# A helical minibinder against a stress-response A/B barrel protein

The starting design is a 75-residue minibinder of three helices, two of which lie against its target, a stress-response A/B barrel domain-containing protein from Rhodospirillales. All structures and binding outcomes described here are computational predictions, not experimental measurements.

Target sequence: MAKINHVVLFGWTAEATEHQKQACAEALAGLKAIIPGLLAYSGGDQNSPEAPGQGIDFGFVMTFTDAAARDAYLPHPDHQRVIREFIAPILRQVQVFDYALTD

Starting binder: SLEEEIRRIIRRAFAEFLENGEGSVDEVYEIALAKLQERIAGLSGREKSQAYYVFNFLFFREEKEVERRLEEERQ

Binder helix 3 supplies most of the interface. Its Y53 sits among the target's V8, F10, V94 and V96, on strands, and I83 and I87, on a helix. Binder Y52 covers target L74, P75 and Q80, while binder N56 hydrogen-bonds to target Q80 and leans against I83 and R84. Further out, the binder's K48 meets target L74, its Q50 meets target V96, and its F60 rests on the target's A88–P89 loop.

From helix 2, binder D26 forms a salt bridge with target R84. Binder Y29 lies along that arginine and hydrogen-bonds to target Q80, which binder L33 also touches.

Each variant is made from, and compared with, the best design so far, called the reference. Substitutions are always in the binder.

## Along helix 3

The first variant, G45→K/S49→L/F59→W/F60→D, is disfavored by the calculation. K45 gains a salt bridge to target D71, and L49 rests against target L74 and V96, which serine only grazed. W59 stays as marginal to target R84 as the phenylalanine was. D60 keeps target A88 but loses P89, and trading an aromatic ring for a charge beside this nonpolar loop may outweigh the gains. Binder Y29 also loses its hydrogen bond to target Q80, and binder K48 and Y53 lose target L74 and V8, respectively.

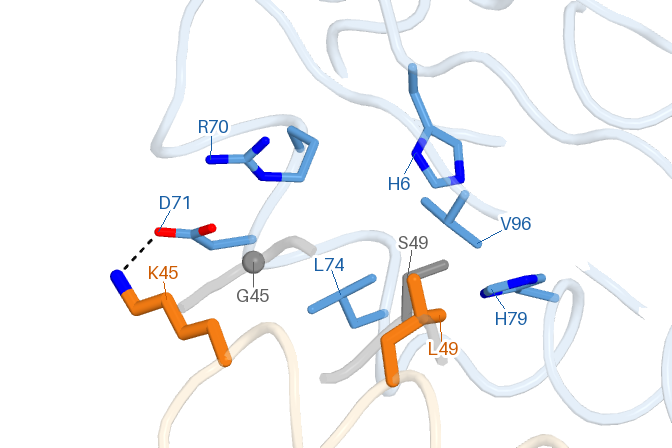
S49→L and G45→K near target H6, R70, D71, L74 and V96, with old side chains gray, new ones orange and target residues blue. These views use one predicted model apiece and draw its polar contacts as dashes; only those that persist from model to model count as bonds in the text.

S49→D/F60→Y is predicted to improve binding and becomes the reference. D49, like the leucine before it, reaches target L74 and V96, and Y60 keeps a ring against both target A88 and P89. The same contacts of binder Y29, K48 and Y53 disappear as in the first variant, so those losses alone do not explain that result. Fuller contact at 49 with an aromatic retained at 60 is a plausible advantage, though the two substitutions are not separated.

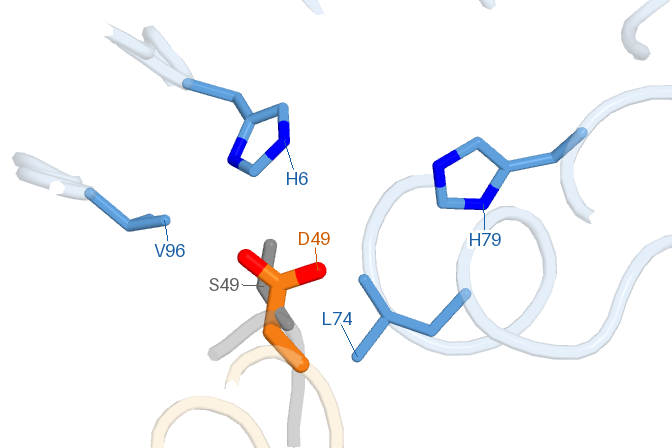
S49→D beside target H6, L74, H79 and V96.

With Y29→L/L33→F/D49→A/Y53→Q, predicted affinity is much lower. The calculation no longer places the binder reliably, so the new contacts cannot be read. In the reference, Y29 and L33 lie against target R84 and Q80, D49 against target L74 and V96, and Y53 among target F10, I83, I87 and V94. A polar glutamine in that hydrophobic patch is a natural suspect, but any of the four substitutions could contribute.

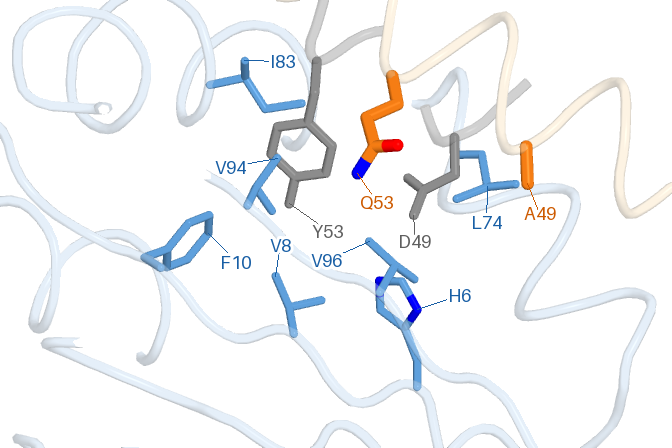
Y53→Q and D49→A with target H6, V8, F10, L74, I83, V94 and V96.

## Helix 2 and position 63

Q37→M/E63→Y is strongly disfavored by the calculation, and again the binding mode is uncertain. Both original residues are peripheral: Q37 only brushes target P75, and E63 only brushes target R84. Such light contacts do not account for so large an effect.

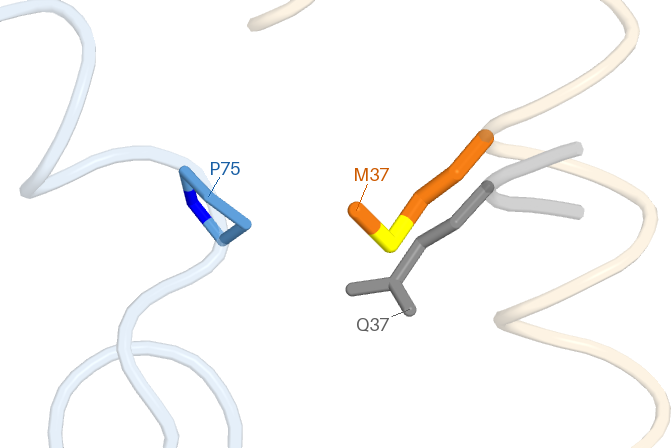
Q37→M next to target P75.

L33→A alone makes the modelled interaction much weaker, leaving no dependable placement. The leucine lies against target Q80, and alanine is probably too short to do so. Leucine may also help seat helix 2 against helix 3, in which case removing it would disturb more than its own contact.

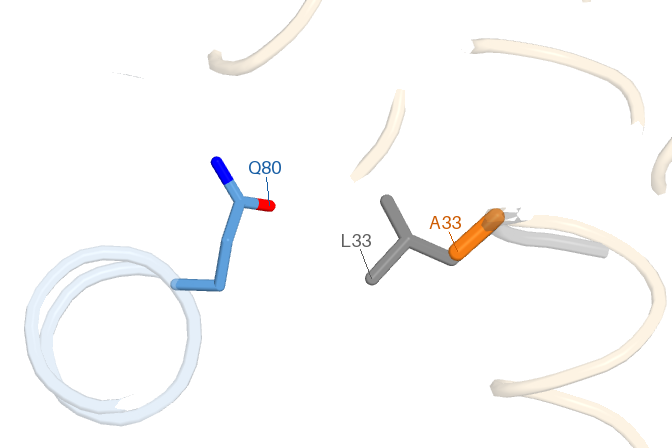
L33→A next to target Q80.

E63→A is predicted to impair binding severely, with the complex again poorly defined. Although the glutamate scarcely reaches target R84, opposite charges attract without close contact. Both tyrosine and alanine remove that charge, so a loss of electrostatic complementarity would fit both results, though no salt bridge is modelled here.

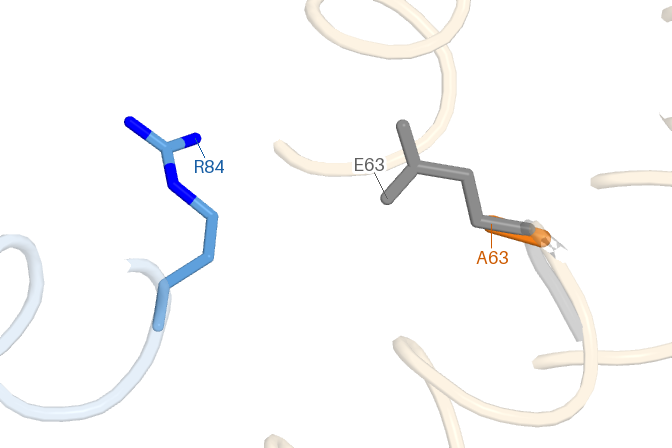
E63→A near target R84.

## The strand side

For Y53→K, predicted affinity falls sharply and no trustworthy arrangement emerges. Tyrosine offers a broad ring to target F10, I83, I87 and V94. Lysine offers a narrow, flexible chain ending in a charge that is costly to bury among such residues. This single substitution, consistent with the earlier glutamine variant, suggests that the patch needs a large, mostly nonpolar partner.

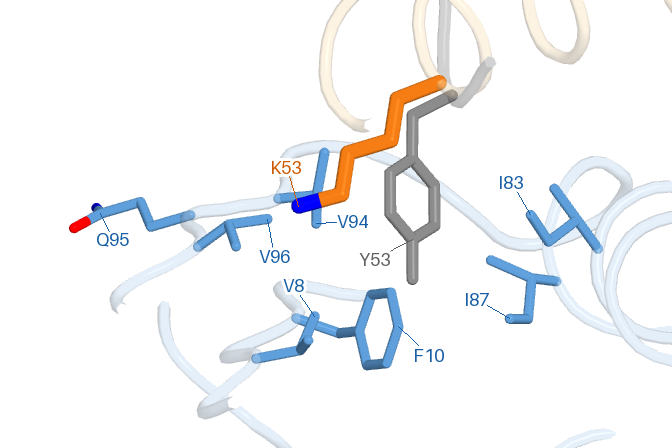
Y53→K, laid onto the reference's pose, among target V8, F10, I83, I87, V94 and V96.

R46→Q/Q50→L is favored by the calculation and is carried forward. R46 had no persistent target contact, whereas Q46 hydrogen-bonds to the backbone of target V96. L50 settles against that same valine, which Q50 only skimmed in the reference, and binder Y53 regains target V8. The pair suits the chemistry of a strand, with its polar backbone and here a nonpolar side chain, although the share of each substitution is unknown.

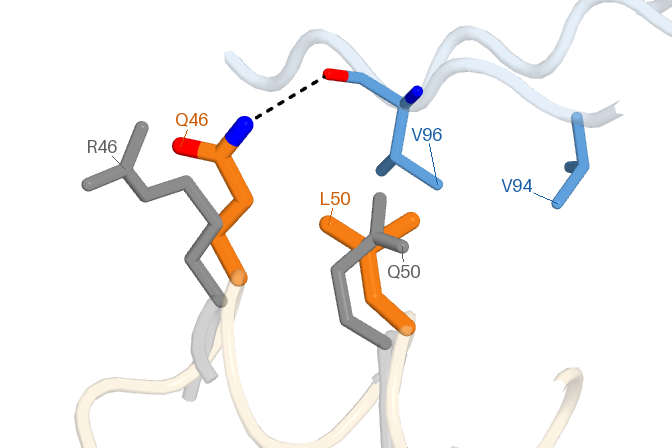
Q50→L and R46→Q beside target V94 and V96.

## Around target R84

The modelled interaction gets much weaker with V25→W/Q46→F/N56→Q/F59→W. F46 touches target V96 but gives up the backbone hydrogen bond. W25 loses the valine's faint contact with target R84, and W59 remains at the fringe of that residue. Q56 reproduces the asparagine's contacts with target Q80, I83 and R84. The added bulk thus buys little interface, and the lost hydrogen bond or strain within the binder may contribute to the drop.

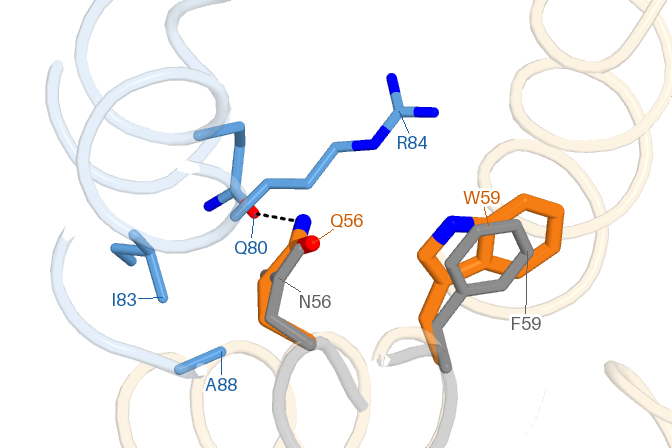
N56→Q and F59→W near target Q80, I83, R84 and A88.

D26→N/F59→Y is also predicted to impair binding greatly. N26 still hydrogen-bonds to target R84, but a neutral amide cannot form the aspartate's salt bridge. Y59 hardly reaches the arginine, as was true of F59. The lost charge pair is the likelier cause and echoes the results at 63, though an effect of Y59 cannot be excluded.

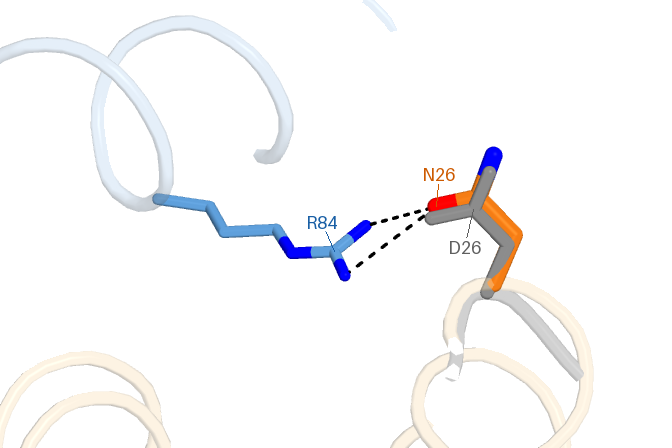
D26→N facing target R84.

## Positions 49 and 57 and the outer surface

D49→Y gives lower predicted affinity. The tyrosine keeps target L74 and V96, extends to R70, and both touches and hydrogen-bonds to target H6. Meanwhile, binder Y53 loses target V8. The contacts do not clearly explain the result: a large ring may fit awkwardly here, or the aspartate's charge may be useful. More contacts need not mean a better design.

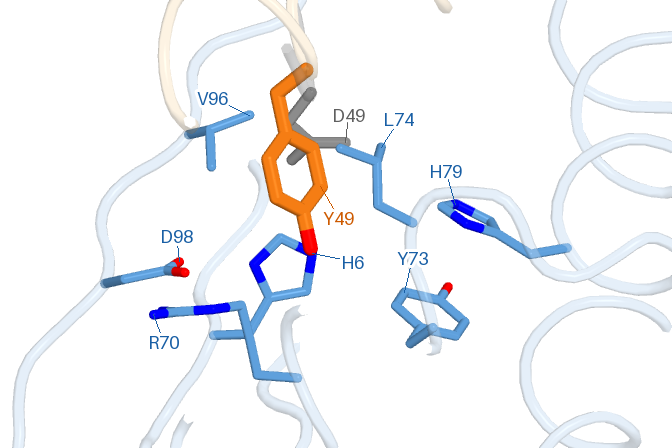
D49→Y among target H6, R70, Y73, L74, H79 and V96.

With F57→V, the modelled interaction gets stronger, and this variant is the new reference. Phenylalanine only grazed target A88 and L91, while the smaller valine fits against both. Binder Y53 gains target L91 as well and gives up V8, so losing V8 is not harmful in every setting. A compact side chain apparently lets helix 3 sit more snugly against this loop.

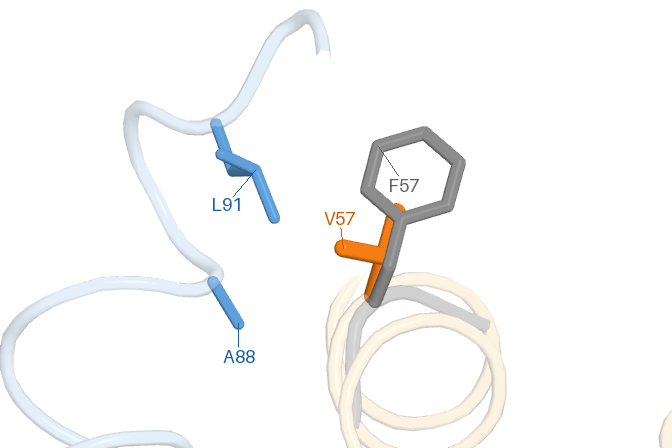
F57→V beside target A88 and L91.

R11→E/E65→K leaves predicted affinity essentially unchanged, and the reference stands. Neither position has a lasting target contact before or after its charge is reversed. Binder Y29 recovers its hydrogen bond to target Q80 without evident benefit.

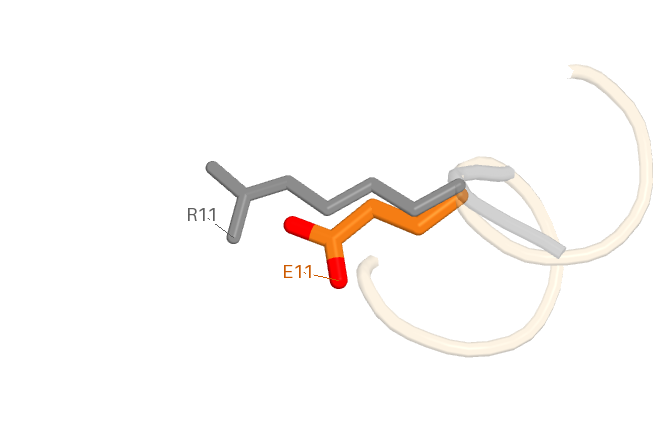
R11→E, with no target residue close enough to be drawn.

## The target's helical face and the rim

Y29→S/N56→Y is disfavored by the calculation. Serine retains only a trace of the contact that Y29 made with target R84. Y56 preserves the hydrogen bond to target Q80 and the contacts with I83 and R84, and also presses against Q80. Uncovering the arginine's side chain may be the cost, or a ring may be too bulky for the asparagine's place.

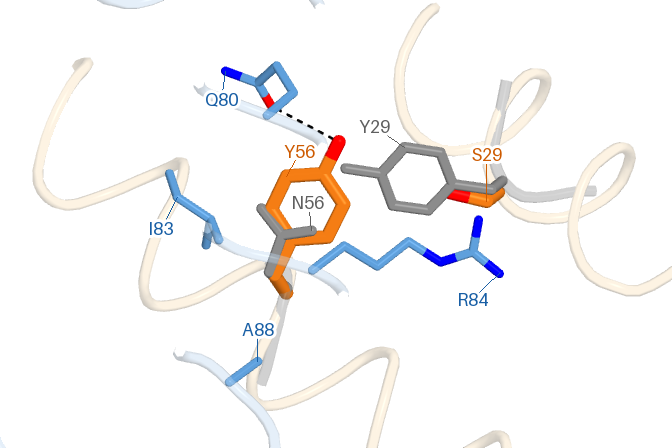
N56→Y and Y29→S around target Q80, I83, R84 and A88.

Y29→D/Q37→K/G45→R/Y52→H is predicted to impair binding heavily. D29 forms a salt bridge with target R84, but binder D26 loses its own. R45 pairs with target D71 while approaching the like-charged R70, and K37 remains marginal to target P75. H52 keeps target L74 but loses the tyrosine's contacts with P75 and Q80.

The effects spread along helix 3. Binder Y53 loses target I87 and L91 while regaining V8. Binder Q46 gains a hydrogen bond to the backbone of target D98, but binder D49 comes close to that residue's negative charge. The new polar contacts seem poor compensation for lost packing and added repulsion.

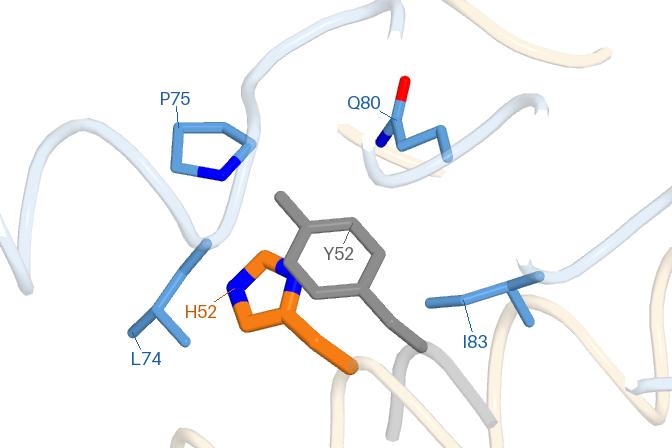
Y52→H against target L74, P75, Q80 and I83.

The calculation is about neutral toward E19→K/L50→I, which is not kept. Position 19 stays away from the target, and isoleucine meets target V96 as leucine did, suggesting that either branched side chain serves. Hydrogen bonds appear from binder Y29 to target Q80 and from binder D49 to target H6, with no clear net effect.

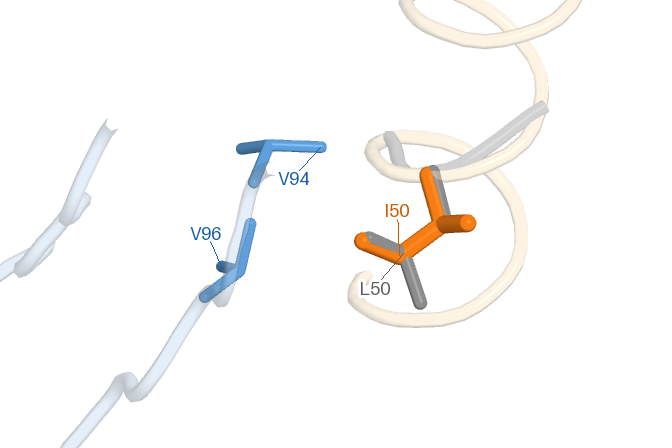
L50→I beside target V94 and V96.

Predicted affinity is far lower for Q46→R/N56→Y. R46 keeps the hydrogen bond to the backbone of target V96, and Y56 again keeps the asparagine's partners while leaning on target Q80. The one visible loss is between binder Y52 and target P75, which hardly explains the size of the effect. Every variant that enlarges N56 has been disfavored, hinting at limited room, but each carries other substitutions too.

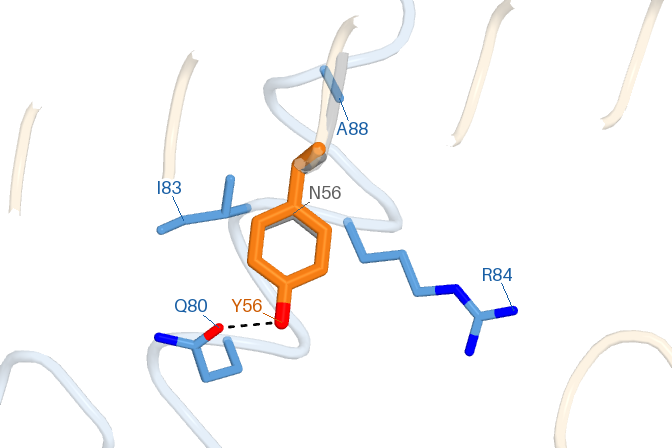
N56→Y with target Q80, I83, R84 and A88.

G23→M/Q37→M/G45→P/E73→A is predicted to improve binding and becomes the reference. M37 lies against target P75, which glutamine only brushed. P45 rests against target R70, where glycine offered just a faint contact with L74. Positions 23 and 73 make no sustained target contact in either form. Added uncharged surface at the rim is a reasonable explanation, though no substitution is isolated. The presence of M37 here also suggests that E63→Y was the liability in their earlier pairing.

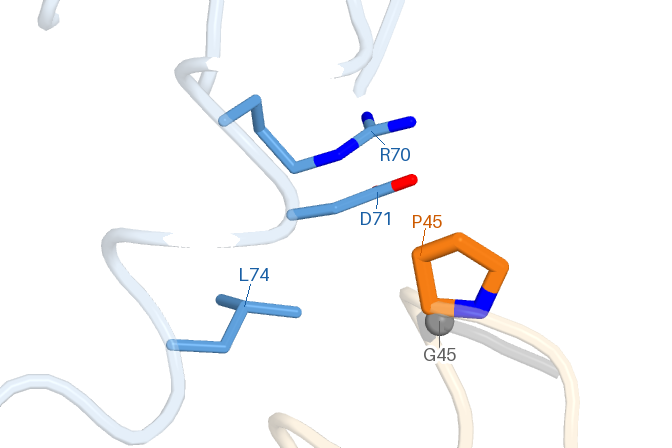
G45→P near target R70, D71 and L74.

## The resulting complex

This last variant is the best overall. It carries G23→M/Q37→M/G45→P/R46→Q/S49→D/Q50→L/F57→V/F60→Y/E73→A, its interface is modelled with confidence, and its predicted affinity is far higher than that of the starting design.

Final binder: SLEEEIRRIIRRAFAEFLENGEMSVDEVYEIALAKLMERIAGLSPQEKDLAYYVFNVLFYREEKEVERRLEEARQ

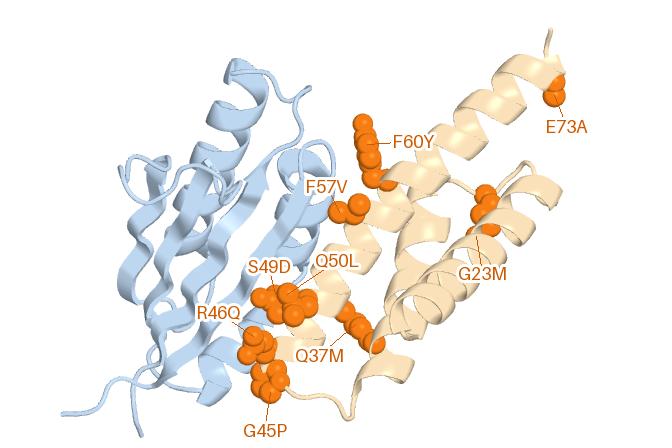
The whole final complex, with the target pale blue, the binder pale orange and side chains that differ from the start shown as orange spheres.

## What the target asks of a binder

The predictions favor a hydrophobic center built on binder Y53, which meets target F10, I83, I87, L91 and V94. Beside it they favor a compact valine at 57 for target A88 and L91, and leucine or isoleucine at 50 for target V96. On evidence from combined substitutions, aromatic rings suit 52, over target L74, P75 and Q80, and 60, against target P89.

At target Q80 and R84, the favored binder keeps leucine at 33, a small hydrogen-bonding asparagine at 56, tyrosine at 29, and acidic residues at 26 and 63. At the rim, the favored variants bring methionine at 37 against target P75, proline at 45 against target R70, aspartate at 49 against target L74, and glutamine at 46.

The clearest things to avoid, each computed as a single substitution, are lysine at 53, alanine at 33 or 63, and tyrosine at 49. With less certainty, the predictions also argue against neutralizing D26, enlarging 56 or 59, and placing a positive charge at 45. New salt bridges or hydrogen bonds do not by themselves raise predicted affinity, whereas each favored step brings a closer fit to the target's nonpolar side chains.